Scientist: The target is an archaeal DUF488 domain-containing protein: MQTSNFARSGSHPRAVAISRTRPRGWTGRIYEPLAPPWRLLAEALSGEIDEEEYIRRYRAEVLSKLDPAAVYADLGEDAVLLCWENSGAFCHRRLVAEWFEEALGILVLEVDVVGSADPKQTRLLGFLFQPPKEVK

The starting design is a 75-residue minibinder: QSLKERKKEVIREIIKILREINKLSGGDSRIDKAIAIFEAAEDDAEDDDEDELEDLEDVKEFFRKLLEKAKAKNS

Predicted complex (target, then binder):
């Protein structure tokens, strides 16, 4: 099992969308139970909550209610879990990967970690983790 | 009016509110991403999941309150 984004892996035959929305015309498999709740997503997108709070909320509202062994079996061992965010950007797909590793001992790697390094992608790090601009 | 059409209507209202917030703030990449996400949600709306309609109504009210805060700062 791996994680990725729509830009890199959107046409992968085992792609599974775990985002709340998909690109226009995308026809792959959707796994709704792992999608962030609408309100949580809205609070994160507006900047009303930070990453630490988003992580706590996603674990409490989504992951704590699911059985990781049942979810892993539903997804399939060859699934590539997709969100919108670029590699290195924060996304709930990393929380899912950690959840499977902690509960099942299964290593879930991001696709671009397997030998696809783009220095420009590394500089475009997660929009939720950028330090706040100083205001005079 | 179908559930699908009700969802789309609420989503269009959310997008309108987000565009007003962007206009007052001079643009924000997070709000731009939010608009793109809700545009995708409008395309994905289906005649199922009545709870999603309730969730979208809650999100609309959340963004409406943010818009009112933004207006107060610019007054």
């Amino acid at each position: 099992m791996q994680t990725s984004n729509f830009a890199r892996s959107g046409s992968h035959p085992r792609a599974v969308a775990i985002s709340r929305t998909r690109p226009r015309g995308w026809t792959g498999r959707i796994y709704e139970p792992l999608a962030p709740p609408w309100r949580l997503l809205a609070e994160a997108l507006s900047g009303e909550i930070d990453e630490e709070e988003y992580i706590r909320r996603y674990r409490a509202e989504v992951l704590s209610k699911l059985d990781p062994a049942a979810v892993y079996a539903d997804l399939g061992e060859d699934a590539v879990l997709l969100c919108w965010e670029n590699s290195g950007a924060f996304c709930h797909r990393r929380l899912v990967a950690e959840w499977f590793e902690e509960a099942l001992g299964i290593l879930v790697l991001e696709v671009d970690v397997v030998g696809s390094a783009d220095p420009k992608q590394t500089r475009l790090l997660g929009f939720l983790f950028q330090p706040p601009k100083e205001v005079k | 009016q179908s559930l699908k059409e009700r969802k789309k209507e609420v989503i269009r209202e959310i997008i309108k509110i987000l565009r007003e917030i962007n206009k007052l703030s001079g643009g924000d990449s997070r709000i731009d991403k939010a608009i793109a996400i809700f545009e995708a949600a409008e395309d994905d709306a289906e005649d199922d999941d009545e709870d999603e309609l309730e969730d979208l109504e809650d999100v609309k009210e959340f963004f409406r309150k943010l818009l009112e805060k933004a207006k107060a700062k610019n007054s």

How does it sit?

Colleague: Its second and third helices cover a helix of the target. Binder F38, A41, D55, L56 and V59 surround target W38, and binder E52 hydrogen-bonds to it. Binder A34 and I37 rest on target L45, while binder F62 spans target R39, A42, E43, S46 and E48. Binder D43, D44 and D58 form salt bridges with target R24, R22 and R39, respectively. All structures and binding effects here are computed from modelled interfaces, not measured.

Scientist: What happens with R to E at position 30 and I to F at position 37, in the binder's second helix?

Colleague: Predicted binding is reduced, so the start remains the baseline. Binder 30 loses its faint contact around target L45. The ring at 37 keeps L45 and reaches target T21 and W38, but more contact need not mean a better fit.

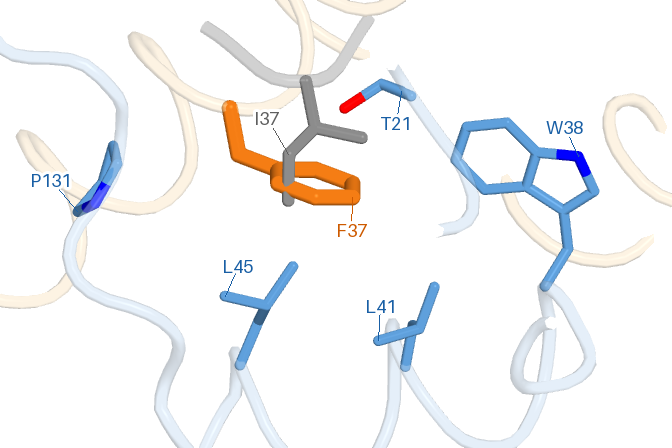
I to F at position 37 near target T21, W38 and L45, with the old side chain gray, the new one orange and target residues blue. In every panel, a dashed line is a polar contact in that particular model; the text goes by what most predictions agree on, which may be fewer bonds.

Scientist: In the third helix, L to H at position 56 and V to T at position 59?

Colleague: That comes out behind in the prediction. Histidine still meets target W38, but threonine only grazes W38 and A42, where valine sat snugly. Added polarity may suit this hydrophobic patch poorly.

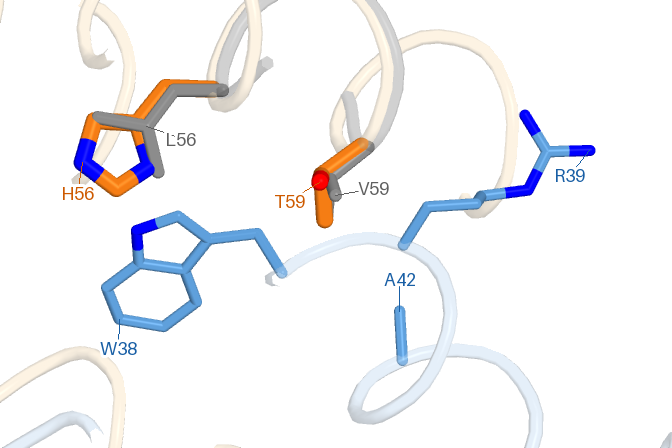
L to H at position 56 and V to T at position 59, with target W38, R39 and A42.

Scientist: K to I at position 33, with D to L at position 55?

Colleague: A predicted loss. Lysine lay against target F127, whereas the shorter isoleucine just brushes target L45. Leucine at 55 touches target W38 as aspartate did, adding no new partner.

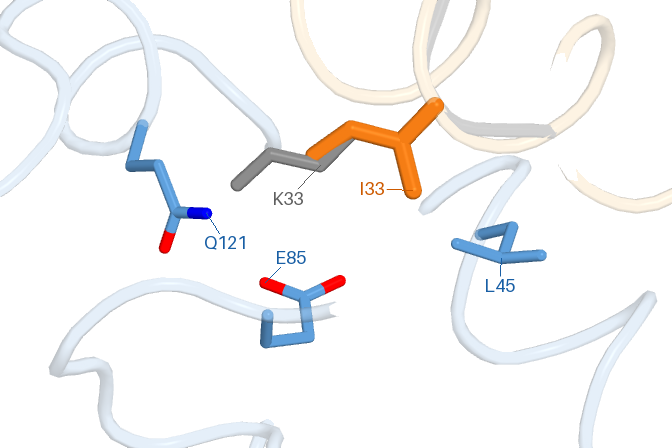
K to I at position 33, with the old binder overlaid on the new pose, near target L45.

Scientist: A to S at position 41 and E to Q at position 52?

Colleague: Predicted binding is greatly reduced. Serine keeps target W38 and adds T21, but glutamine loses glutamate's hydrogen bond to W38. That loss, or a hydroxyl in a hydrophobic spot, could be responsible.

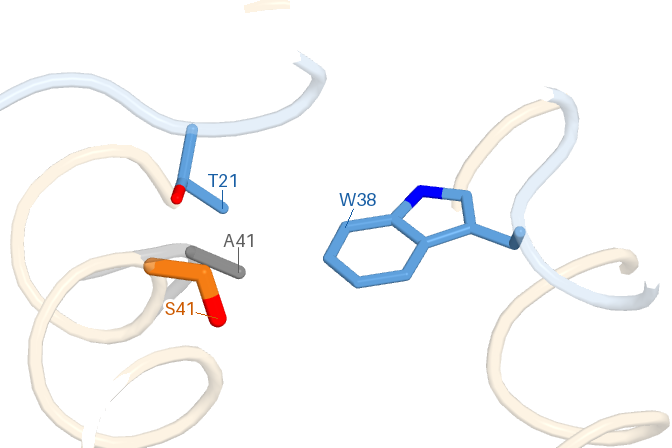
A to S at position 41, beside target T21 and W38.

Scientist: L to A at position 56 and F to Y at position 62?

Colleague: A large predicted loss, with no reliable placement of the binder. Alanine offers target W38 less surface, and tyrosine adds a hydroxyl to the ring lying over target A42, but there are no trustworthy new contacts to judge by.

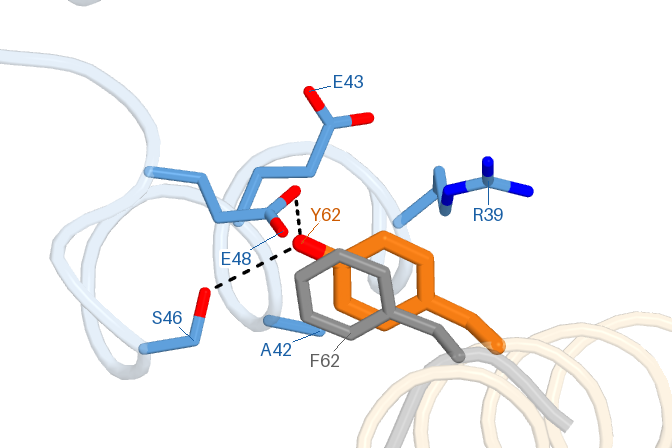
F to Y at position 62, with target R39, A42, E43, S46 and E48.

Scientist: And L to M at position 56 with F to D at position 62?

Colleague: This falls far behind in the prediction, again without a dependable pose. Methionine stays hydrophobic, while aspartate removes the ring and would bring negative charge near target E43 and E48, a plausible source of repulsion.

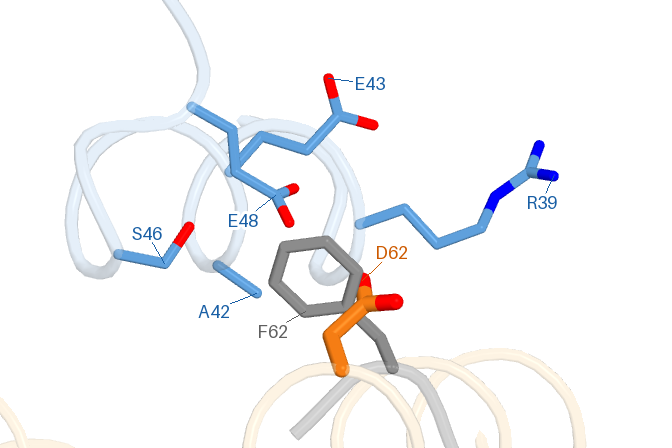
F to D at position 62, with target A42, E43 and E48.

Scientist: Histidines next: D to H at position 58 and F to H at position 63?

Colleague: Predicted binding is essentially unchanged, and the baseline stays. Binder 58 trades its salt bridge to target R39 for simple packing, and 63 loosens from target A42. Binder D55 now pairs with R39, which may compensate.

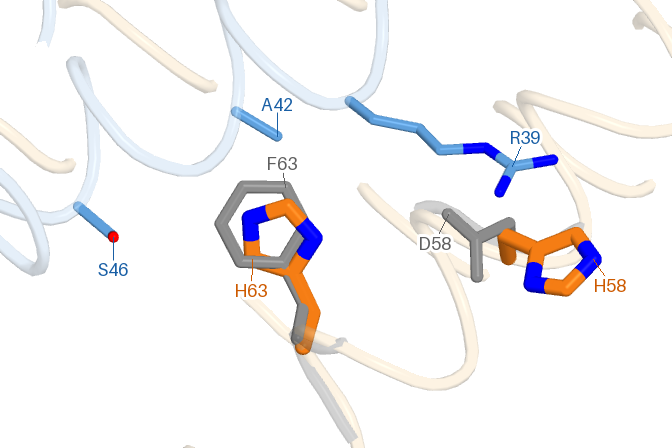
D to H at position 58 and F to H at position 63, near target R39 and A42.

Scientist: A to S at position 34 and F to L at position 63?

Colleague: The pair is expected to reduce affinity. Serine still touches target L45, leucine loses target A42, and binder F62 slips off target S46. A hydroxyl against leucine or thinner packing could explain it.

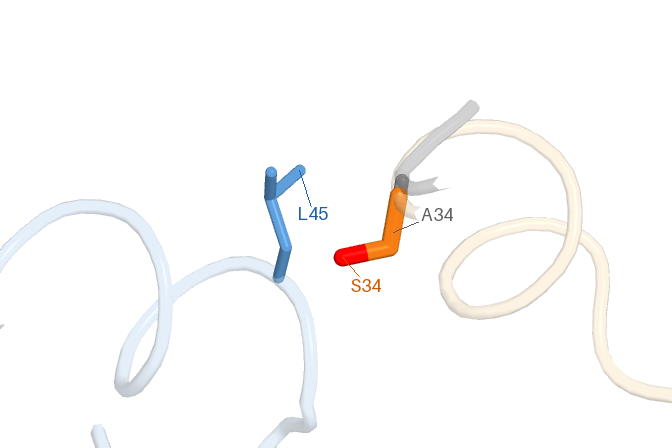
A to S at position 34, beside target L45.

Scientist: R to Q at position 30 and K to M at position 69?

Colleague: They are predicted to be harmless, but aren't kept. The pose shifts, and glutamine hydrogen-bonds to the backbone of target L45, which arginine only skimmed. Neither residue at binder 69 holds a lasting contact.

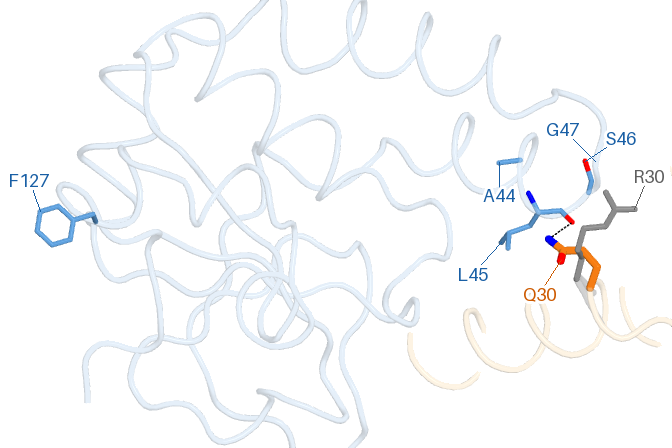
R to Q at position 30, near target L45, S46 and G47.

Scientist: I to L at position 37, with A to S at position 41?

Colleague: The prediction puts this behind the baseline. Leucine leaves target L45 for T21, W38 and L41, and serine again adds T21 alongside W38. Both designs with this serine lose ground in the predictions, though neither isolates it.

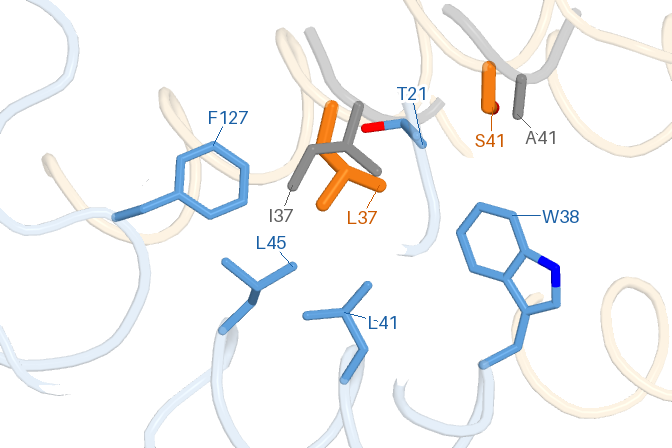
I to L at position 37 and A to S at position 41, with target T21, W38, L41 and L45.

Scientist: D to E at position 44 and K to R at position 69?

Colleague: Predicted binding is improved, and both changes enter the baseline. Glutamate keeps the salt bridge to target R22, hydrogen-bonds to its backbone and nestles against it and T21. Arginine, in the third helix, gives the previously unengaged position 69 a salt bridge to target E48. Longer reach may help at either site.

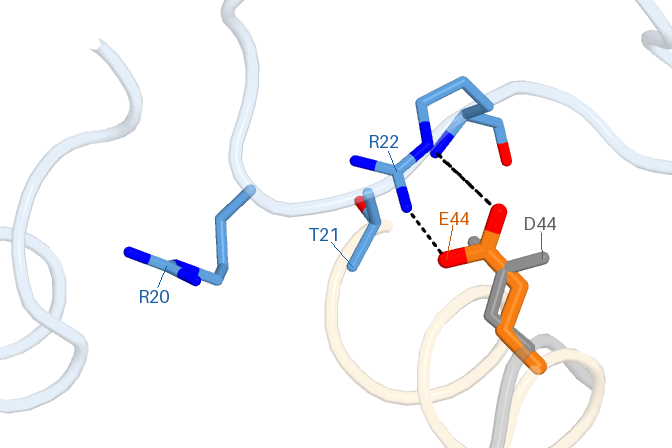
D to E at position 44, with target T21 and R22.

Scientist: From there, I to S at position 37 and E to I at position 52?

Colleague: Predicted binding drops sharply, and the pose becomes uncertain. Serine gives up the hydrophobic bulk that covered target W38 and L45, while isoleucine cannot accept W38's hydrogen bond. Either could undermine the interface.

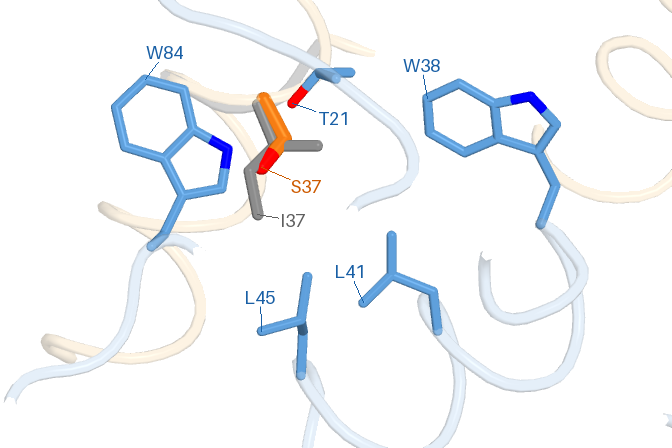
I to S at position 37, near target W38 and L45.

Scientist: E to A at position 52 and L to I at position 56?

Colleague: These are predicted to be harmful. Isoleucine maintains contact with target W38, but alanine loses the hydrogen bond and finds no other partner. That bond appears valuable, although the altered branching at 56 may contribute.

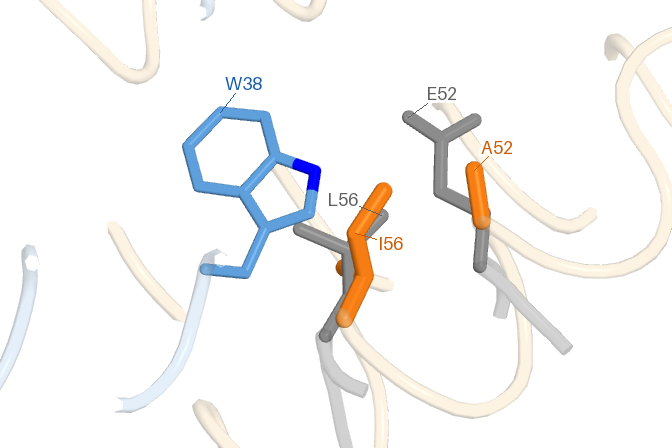
E to A at position 52 and L to I at position 56, around target W38.

Scientist: In the second helix, I to S at position 31 and A to L at position 40?

Colleague: A predicted gain, so both join the baseline. Alanine touched only target T21, while leucine also reaches R24 and W84, plausibly filling spare room. Serine drops a marginal contact with target L45 and S46. Binder E44 loses its backbone bond and packing with target R22 but retains the salt bridge.

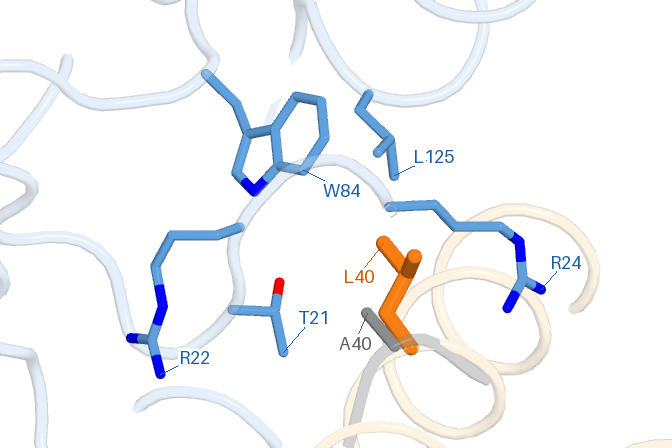
A to L at position 40, with target T21, R24 and W84.

Scientist: F to W at position 38 and L to M at position 56?

Colleague: The prediction is about level, so neither is adopted. Both new side chains lie against target W38 like their predecessors. Methionine's tolerance here suggests that aspartate at 62 was the trouble in their shared step.

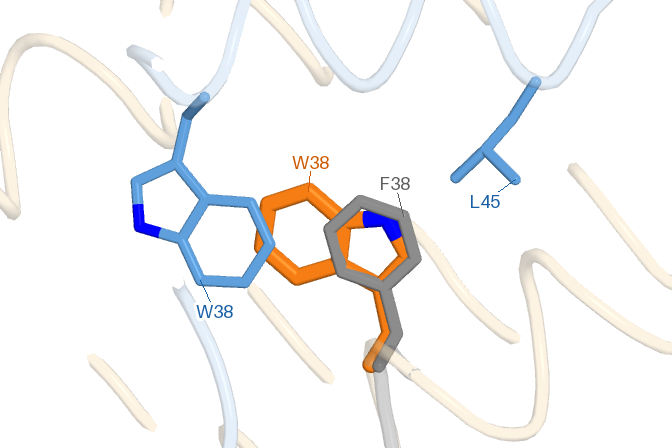
F to W at binder position 38, near target W38 and L45.

Scientist: F to Y at position 38 and L to K at position 56?

Colleague: This step is expected to reduce affinity. Both still touch target W38, so contacts alone don't explain it. Burying a hydroxyl or a charge may be costly.

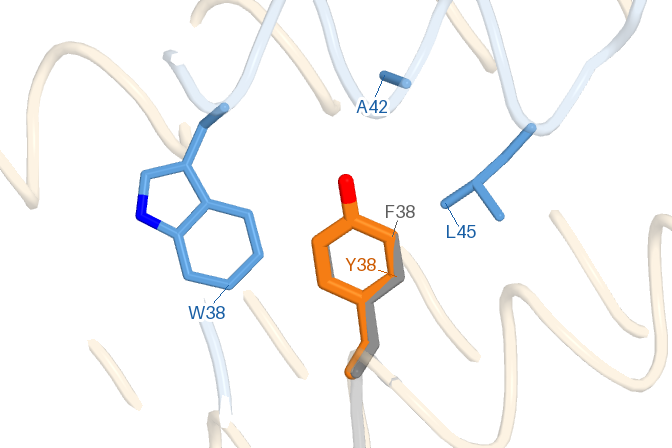
F to Y at binder position 38, near target W38, A42 and L45.

Scientist: K to R at position 33 and E to Q at position 44?

Colleague: Predicted binding hardly moves, and the baseline holds. Arginine keeps lysine's backbone hydrogen bond to target F127 and adds one to L124. Glutamine replaces the salt bridge to target R22 with hydrogen bonds, so the charge may be dispensable.

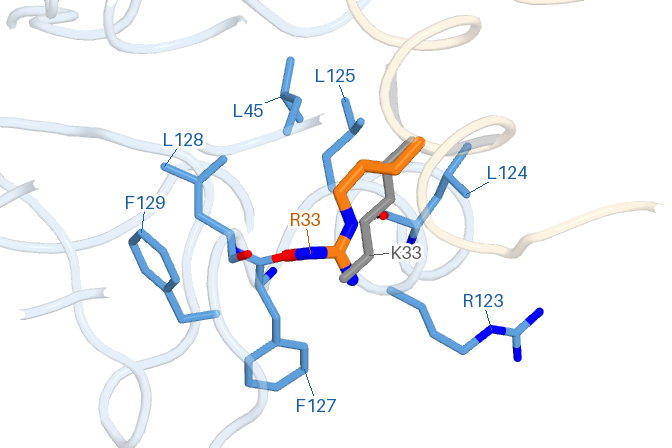
K to R at position 33, with target L45, L124 and F127.

Scientist: A to F at position 34 and L to G at position 40?

Colleague: The result is a predicted loss. Phenylalanine stays on target L45, but glycine gives up target R24 and W84, and binder I37 shifts away from target W38. This fits a useful role for leucine, though glycine may also loosen the helix, or the ring may crowd.

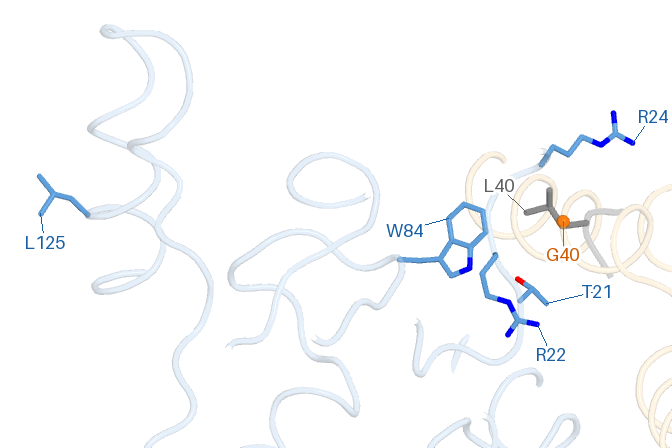
L to G at position 40, with target T21, R24 and W84.

Scientist: Which design is best overall?

Colleague: The one carrying S31, L40, E44 and R69. It comes out far ahead of the start in the prediction, with a confidently modelled interface: QSLKERKKEVIREIIKILREINKLSGGDSRSDKAIAIFELAEDEAEDDDEDELEDLEDVKEFFRKLLERAKAKNS

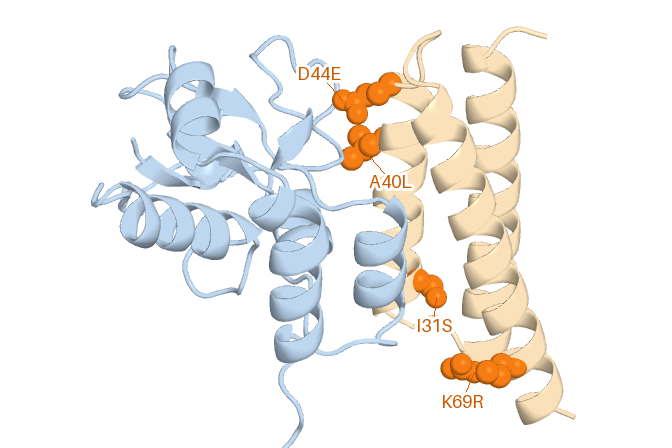
The final complex, with the target pale blue, the binder pale orange and changed side chains as orange spheres.

Scientist: So what does this target want from a binder?

Colleague: The predictions favor hydrophobic cover for target W38, A42 and L45, from binder I37, V59, F62, small alanines at 34 and 41, phenylalanine or tryptophan at 38, and leucine or methionine at 56. They also favor binder E52 hydrogen-bonding to target W38, and binder L40 reaching target W84. Around the edge, long polar side chains suit: lysine or arginine at 33 for target F127, glutamate or glutamine at 44 for target R22, and arginine at 69 for target E48. Since the changes come in pairs, individual credit is tentative, but the predictions argue against adding hydroxyls or charges to the hydrophobic center, replacing binder I37 or F62, or giving up the hydrogen bond at 52.